Client: The target is SirA protein from Pasteurellaceae: MQYRLDLTGYICPLPLLMARQVLDKLEKGAILTLFLNHTSAVTDFVSLCEQQGYQLISTENSADKFILTIKK

The starting antibody Fv is: VH: QVQLQQSGAEVKKPGESLKISCKGSGYSFTSDDIGWVRQMPGKGLEWMGIIDPHHDYIRYSPSFQGQVTISADKSISTAYMQWSSLKASDTAMYYCARVEVEPLSPGIWRLPSDFDIWGQGTMVTVSS VL: DIQMTQSPSTLSASVGDRVTITCRASQSIGSDLAWYQQKPGKAPKLLIYQASNLQSGVPSRFSGSESGTEFTLTISSLQPDDFATYYCQQNSVYPNTFGQGTKLEIK

Co-folded model of the target and the binder:
Amino acid sequence: MQYRLDLTGYICPLPLLMARQVLDKLEKGAILTLFLNHTSAVTDFVSLCEQQGYQLISTENSADKFILTIKK
Amino acid sequence: QVQLQQSGAEVKKPGESLKISCKGSGYSFTSDDIGWVRQMPGKGLEWMGIIDPHHDYIRYSPSFQGQVTISADKSISTAYMQWSSLKASDTAMYYCARVEVEPLSPGIWRLPSDFDIWGQGTMVTVSS
Amino acid sequence: DIQMTQSPSTLSASVGDRVTITCRASQSIGSDLAWYQQKPGKAPKLLIYQASNLQSGVPSRFSGSESGTEFTLTISSLQPDDFATYYCQQNSVYPNTFGQGTKLEIK
Repeated sequence: MQYRLDLTGYICPLPLLMARQVLDKLEKGAILTLFLNHTSAVTDFVSLCEQQGYQLISTENSADKFILTIKK
Repeated sequence: QVQLQQSGAEVKKPGESLKISCKGSGYSFTSDDIGWVRQMPGKGLEWMGIIDPHHDYIRYSPSFQGQVTISADKSISTAYMQWSSLKASDTAMYYCARVEVEPLSPGIWRLPSDFDIWGQGTMVTVSS
Repeated sequence: DIQMTQSPSTLSASVGDRVTITCRASQSIGSDLAWYQQKPGKAPKLLIYQASNLQSGVPSRFSGSESGTEFTLTISSLQPDDFATYYCQQNSVYPNTFGQGTKLEIK
């Protein structure tokens, strides 16, 4: 199942905490696309994936947002 | 009723540009994705890419990355596919299709189905 | 990329037959599989989503099932309207690859 989560309205540390809570509730194998504003540190999400055993499929930097894709 | 209306058939020569359209009606255009599918004559279906008009989020199949441009104009509920220089191998039927996006809560969506509504197709013929 | 392998490529059957079409994913996709029907000169039509959920307006003789990376479309009693080409598609990760198709022909 693919999911999308828009966190562009939030500032650190809320995006990381909210993403963690959503991922905890999703089924194994779920694909989550995150939309983040540029105040977020992408490295925090890399660390989250490493710690939890999630797969970080892609990161993208556009003019107004970061876009991350995670497989649970 | 939800409908996707595609632009009419095109006959082109190699090297020409082309922009084809897919107009959505009967639903909120920015609420769902539009995907594009190629079908070469007598062949199967090929996933080309998608656009989420709300986030301006676009993904291409690696086979089509750099070969076409997917875009949308939200003000007229229309998605586009565009070639800068057509090749004879671009001769095919091109479909647009909607991917239903289900809101779960504010800022969270899921995609429970894939292409639930299809356009009628745009036949593109590229020959000398 | 995830490869989707359909079998058989062509299937001949009679009205009233039970028909099965198989699709295998090259890696785990969970239940993220759709089935489509396409008739000549027409756009594809969604039959099944999330491996086993029947799309609204699709006859109940169509069903989908899964076991590991193998997915099956079943038509319990074939009707004249069911002669078409069938495609599976995974929607787990982009690109959302299609199977090569199965043409269901009248015997």

Consultant: All the structures and binding effects discussed here are model predictions, not laboratory measurements.

Client: Numbering each chain sequentially, the first step is heavy Y57L + R59Y + L104E. What do those residues touch, and what happens?

Consultant: Heavy Tyr57 lies against target Arg4, Thr33, Phe35 and Ile67, heavy Arg59 forms a salt bridge with target Glu60, and heavy Leu104 rests on target Tyr3. The predicted loss is large. The model cannot place this variant reliably, so no single edit can be blamed. The starting design remains the template.

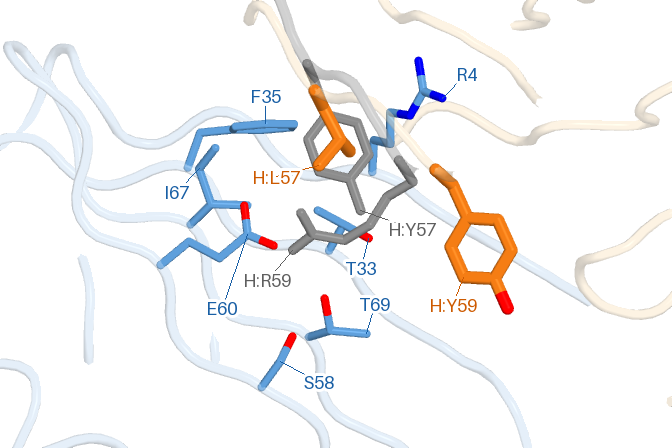
Heavy Y57L + R59Y near target Arg4, Thr33, Phe35, Glu60 and Ile67, with old side chains gray, new ones orange and target residues blue. Each close-up shows one of several predicted models, with close polar atoms joined by dashes; a bond that most other predictions lack is treated as absent in the text.

Client: What about light N96Y, in CDR-L3?

Consultant: Light Asn96 only grazes target Gln2. The variant ranks lower and is dropped. Tyrosine hydrogen-bonds to Gln2, but the backbone bond from light Asn91 to that residue disappears, so the ring may disturb its surroundings.

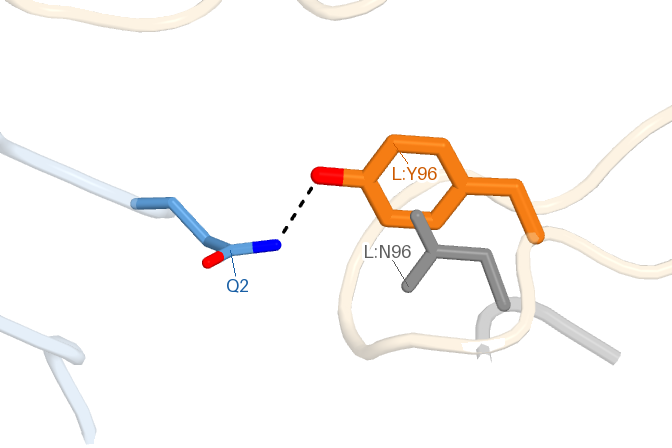
Light N96Y beside target Gln2.

Client: And light V93I, in the same loop?

Consultant: Light Val93 sits against target Ile31. Isoleucine comes out ahead in the prediction and enters the template. It meets the same partner, and its extra carbon probably fits that hydrophobic side chain more snugly.

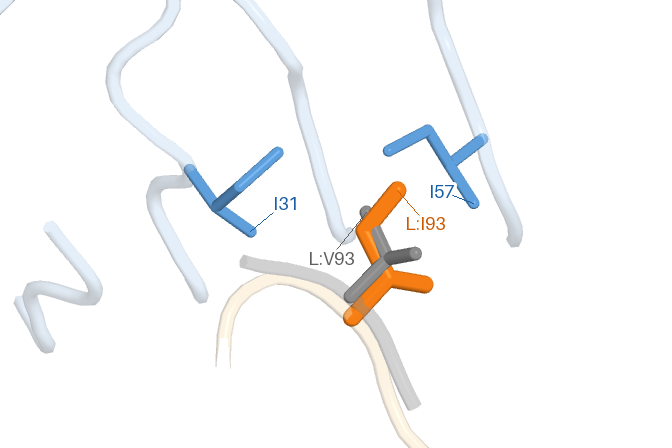
Light V93I with target Ile31 and Ile57.

Client: How does light N91R fare?

Consultant: Light Asn91 makes a backbone hydrogen bond to target Gln2. The ranking hardly moves, so the template stands. Arginine keeps the bond, as one might expect of a backbone contact, though heavy Tyr57 stops packing on target Arg4 and light Tyr94 on target Gln2.

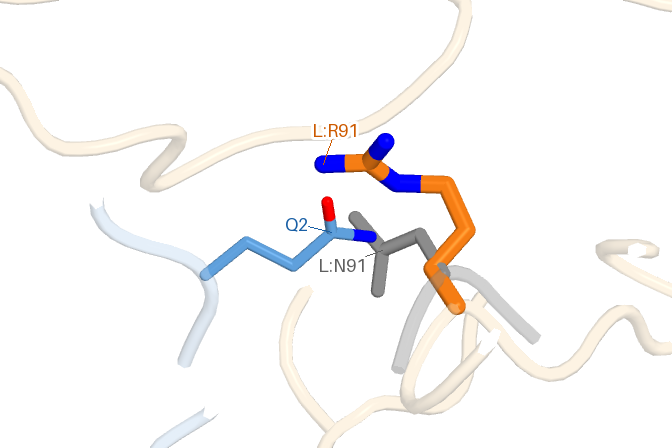
Light N91R beside target Gln2.

Client: What does light N96H do?

Consultant: It replaces the asparagine that brushes target Gln2. The prediction is level, and the edit is not kept. Histidine is equally peripheral. Light Ser28 gains a backbone bond to target Lys71, while heavy Tyr57, light Ile93 and light Tyr94 each lose some packing, and these shifts may cancel.

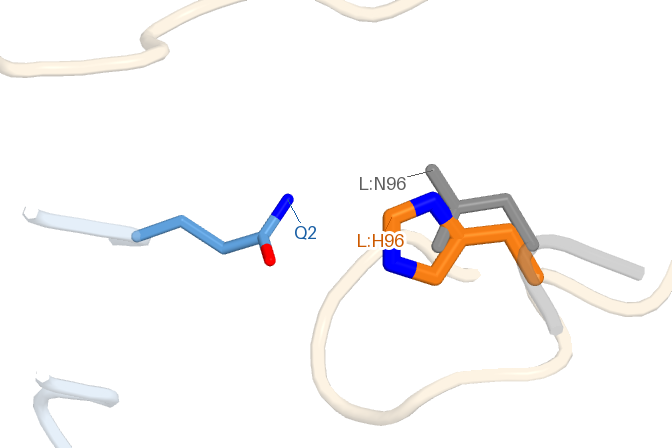
Light N96H beside target Gln2.

Client: Moving to CDR-H3, what about heavy G107N?

Consultant: Heavy Gly107 pairs backbone to backbone with Asp6, on a target strand. Asparagine brings a predicted gain and joins the template. The pairing survives, and the new side chain adds a hydrogen bond to the Asp6 backbone, which probably secures the loop against the strand.

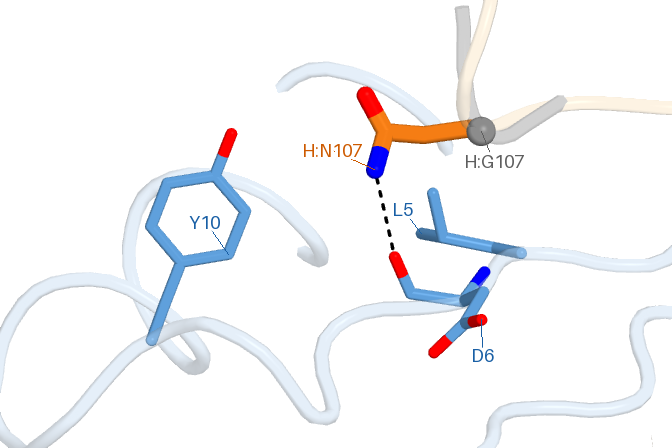
Heavy G107N with target Leu5, Asp6 and Tyr10.

Client: Next is heavy Y57N + N107Q with light D32N.

Consultant: Heavy Tyr57 covers target Arg4, Thr33, Phe35 and Ile67, heavy Asn107 bonds to target Asp6, and light Asp32 bonds to the backbone of target Met1. The combination scores below the template and is set aside.

Heavy Asn57 retains only Phe35 and Ile67. Heavy Gln107 keeps the backbone pairing, but trades the extra Asp6 bond for one to target Tyr10. Light Asn32 still holds Met1, whereas heavy Pro112 leaves it and light Tyr94 releases target Gln2 and Arg4. These scattered losses may add up.

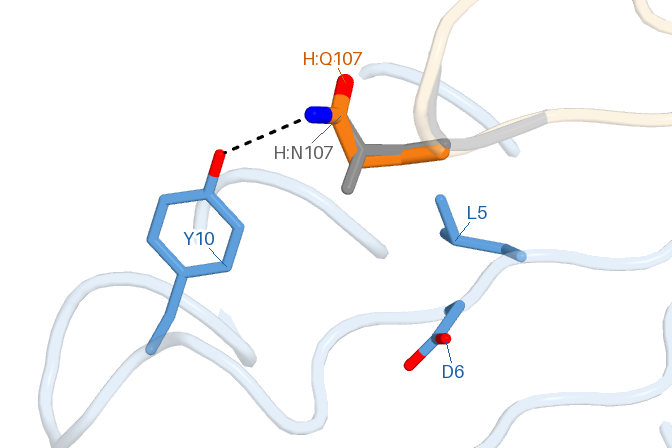
Heavy N107Q with target Leu5, Asp6 and Tyr10.

Client: And heavy D52N + Y57F with light S92N?

Consultant: Heavy Asp52 packs and forms a salt bridge with target Arg4, heavy Tyr57 covers its usual patch, and light Ser92 skims target Gln2 and Ile31. The calculation shows no real preference, so the template is unchanged.

Heavy Phe57 keeps the whole patch, suggesting that the hydroxyl is dispensable. Heavy Asn52 almost loses Arg4, and some packing on target Met1 and Gln2 goes. Light Asn92 settling on Ile31, and a backbone bond from light Ser28 to target Lys71, may compensate.

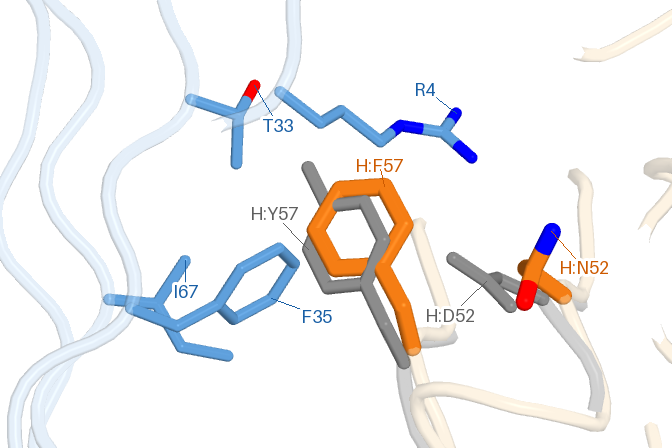
Heavy D52N + Y57F with target Arg4, Thr33, Phe35 and Ile67.

Client: What happens with heavy D33E, in CDR-H1?

Consultant: Heavy Asp33 also forms a salt bridge with target Arg4. Glutamate ranks far lower and is discarded. It makes the bridge, but heavy Asp52 loses its hold on Arg4. Since the previous step tolerated losing that partner, the likelier problem is that the longer acid displaces the arginine or crowds its site.

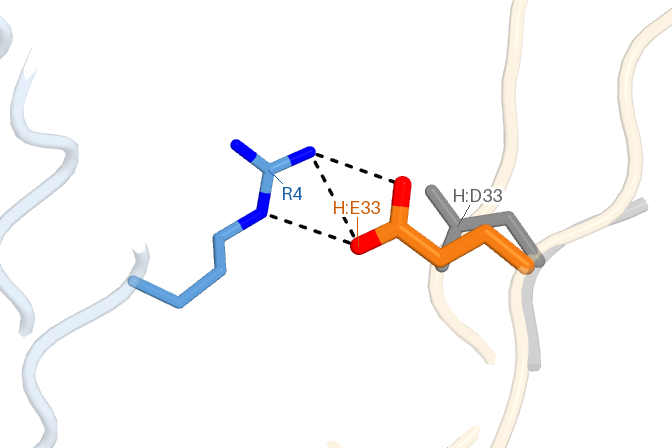
Heavy D33E beside target Arg4.

Client: And heavy L111Q?

Consultant: Heavy Leu111 pairs with the backbone of target Gln2 and packs against both Gln2 and Arg4. The calculation strongly disfavors the edit, so leucine stays. Glutamine preserves the pairing and the Arg4 contact, but not the packing on Gln2. A polar amide probably suits the space between their carbon stems poorly.

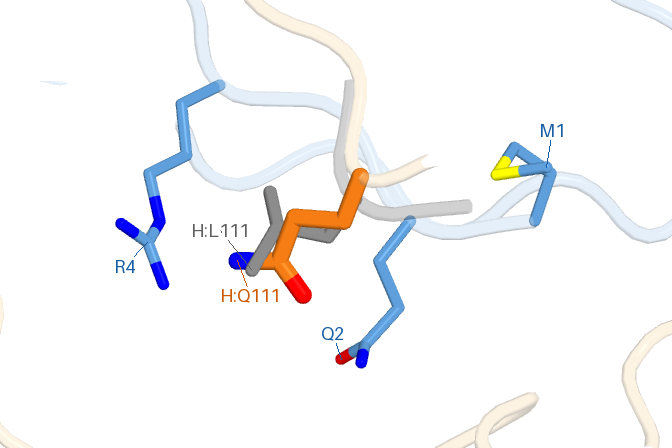
Heavy L111Q with target Met1, Gln2 and Arg4.

Client: How about heavy N107D + P112S with light S92A?

Consultant: Heavy Asn107 bonds to target Asp6, heavy Pro112 rests on target Met1, and light Ser92 is marginally in contact with target Gln2 and Ile31. This set comes out far behind in the prediction and is not adopted.

Heavy Asp107 keeps the backbone pairing and engages target Tyr10, but gives up the extra Asp6 bond. Heavy Ser112 has no lasting contact, and light Ala92 stays marginal. Removing proline might also loosen the loop.

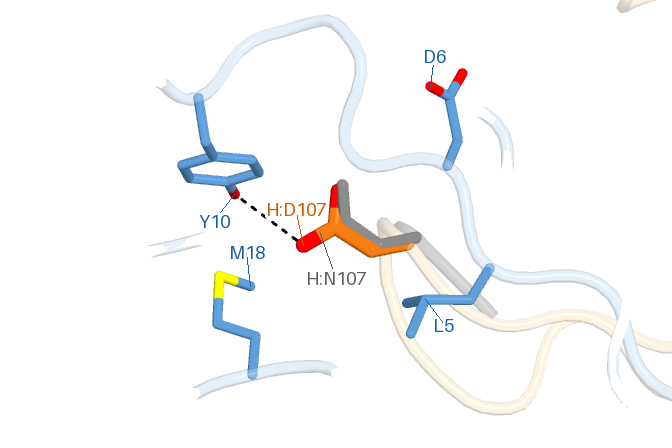
Heavy N107D with target Leu5, Asp6, Tyr10 and Met18.

Client: What does heavy N107D do alone?

Consultant: It replaces the amide bonded to the backbone of target Asp6. There is a predicted loss, smaller than with all three edits, and asparagine stays. Aspartate again bonds to and packs on target Tyr10, but it cannot donate asparagine's hydrogen bond and may be repelled by Asp6. The other two edits evidently added to the previous loss.

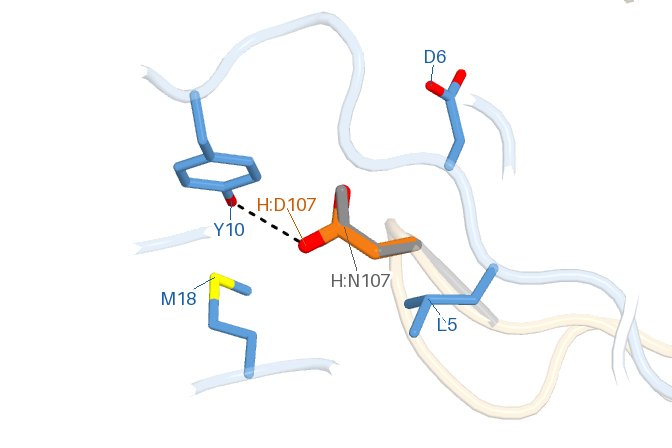
Heavy N107D on its own, with target Leu5, Asp6, Tyr10 and Met18.

Client: Then comes heavy N107V + I108F + D114G.

Consultant: Heavy Asn107 holds target Asp6, heavy Ile108 touches target Leu5 and Val22, and heavy Asp114 has no consistent partner. The variant scores above the template and replaces it.

Heavy Val107 keeps the backbone pairing and packs on Asp6. Heavy Phe108 adds target Tyr3 to Leu5 and Val22, while heavy Gly114 remains out of contact. Fuller coverage of the hydrophobic patch between strand and helix plausibly outweighs a lost bond from light Asn91 to target Gln2, but no edit is isolated here.

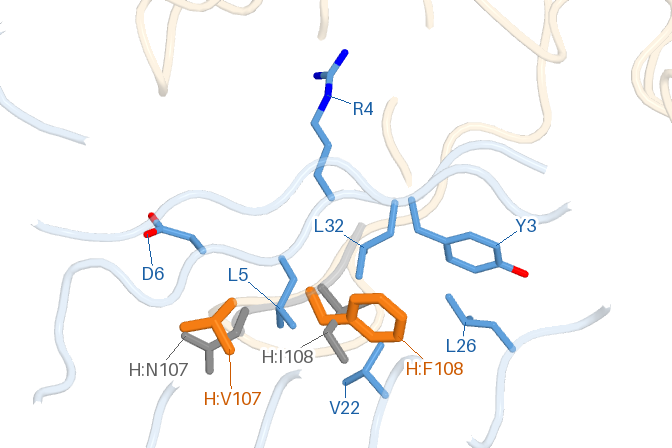
Heavy N107V + I108F with target Tyr3, Leu5, Asp6 and Val22.

Client: What about heavy S31D + V107N + F108D?

Consultant: Heavy Ser31 makes no regular contact, heavy Val107 lies along target Asp6, and heavy Phe108 covers target Tyr3, Leu5 and Val22. The variant ranks far lower and is dropped. Its placement is too uncertain to read contacts from. Asparagine was favored at heavy 107 earlier, so the charge at heavy 108, facing a hydrophobic patch, is the main suspect, though unproven.

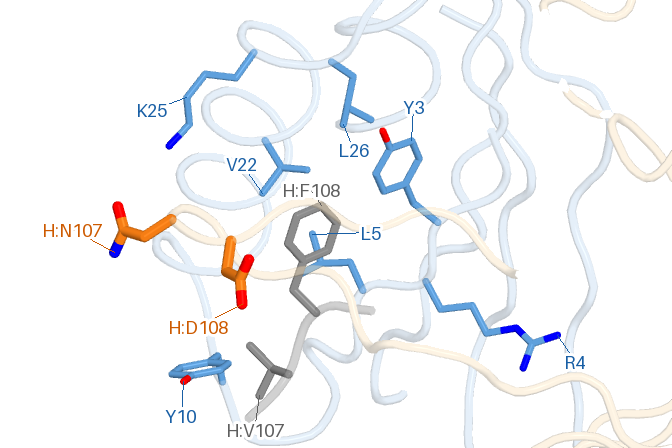
Heavy V107N + F108D, laid onto the template's pose, with target Tyr3, Leu5 and Val22.

Client: And heavy Y57K?

Consultant: The tyrosine spans target Arg4, Thr33, Phe35 and Ile67. Lysine ranks about level, so the template keeps tyrosine. Heavy Lys57 packs only on Ile67, but takes over the salt bridge to target Glu60 from heavy Arg59, which now hydrogen-bonds to target Thr33 and Thr69. Light Ser92 also gains a backbone bond to target Gln2. Polar contacts seem to make up for the missing ring.

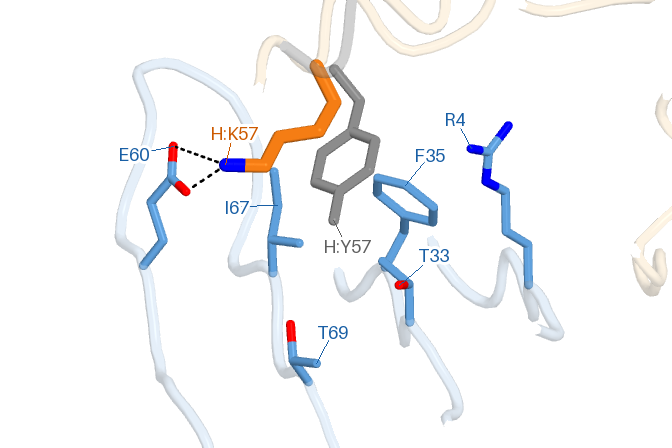
Heavy Y57K with target Arg4, Thr33, Phe35, Glu60 and Ile67.

Client: How does heavy R59H + V107N + L111G fare?

Consultant: Heavy Arg59 bridges to target Glu60, heavy Val107 lies along target Asp6, and heavy Leu111 packs on target Gln2 and Arg4. The result is a large predicted loss, and the template stands.

Heavy His59 loses steady contact, and heavy Gly111 keeps only its backbone pairing. Heavy Tyr57 also slips off Arg4, and heavy Pro112 off target Met1. Heavy Asn107 holds Asp6 well, so the other two edits are likelier causes, with the missing leucine echoing heavy L111Q.

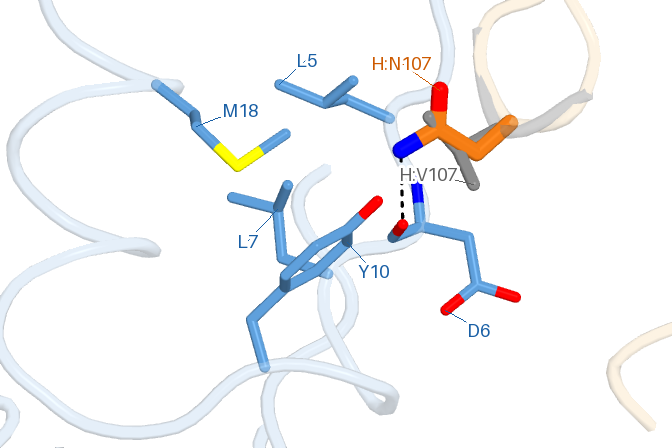
Heavy V107N with target Leu5, Asp6 and Tyr10.

Client: Which design is best overall?

Consultant: The template carrying light V93I and heavy G107V + I108F + D114G, which ranks far above the start and has a confidently predicted interface: VH: QVQLQQSGAEVKKPGESLKISCKGSGYSFTSDDIGWVRQMPGKGLEWMGIIDPHHDYIRYSPSFQGQVTISADKSISTAYMQWSSLKASDTAMYYCARVEVEPLSPVFWRLPSGFDIWGQGTMVTVSS VL: DIQMTQSPSTLSASVGDRVTITCRASQSIGSDLAWYQQKPGKAPKLLIYQASNLQSGVPSRFSGSESGTEFTLTISSLQPDDFATYYCQQNSIYPNTFGQGTKLEIK

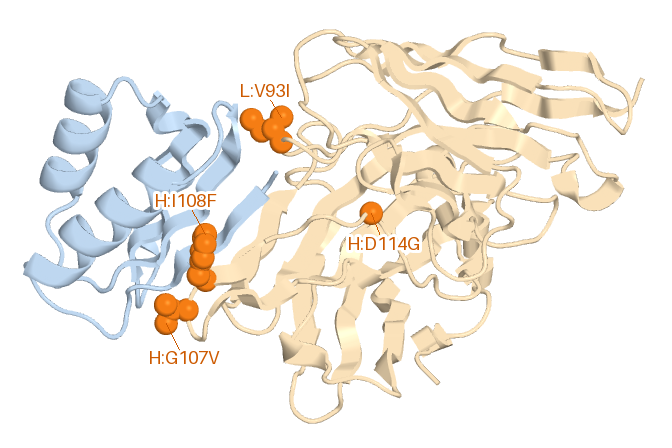
The final complex, with the target pale blue, the binder pale orange and side chains that differ from the start as orange spheres.

Client: So what does this target want from a binder?

Consultant: The predictions favor a CDR-H3 that runs along the target's first strand, with heavy 107, 109 and 111 pairing backbone to backbone with target Asp6, Arg4 and Gln2. They favor an uncharged residue such as asparagine or valine at heavy 107, a large hydrophobic one at heavy 108 over target Tyr3, Leu5 and Val22, and leucine at heavy 111. Target Arg4 is held by a short acid at heavy 33, supported by heavy Asp52 and Trp109 and light Tyr94.

Around that core, heavy His55 meets target Asp6 and Phe35, and heavy Pro112 and light Asp32 hold target Met1. Heavy 57 accepts an aromatic ring or lysine, and a basic CDR-H2 side chain suits target Glu60. Isoleucine is favored over valine at light 93, although its contact with target Ile31 is not evident in the final model.

The predictions argue against lengthening heavy Asp33, making heavy 111 polar, placing an acid at heavy 107 or putting tyrosine at light 96. From combined edits only, they also caution against a charge at heavy 108 and glycine at heavy 111.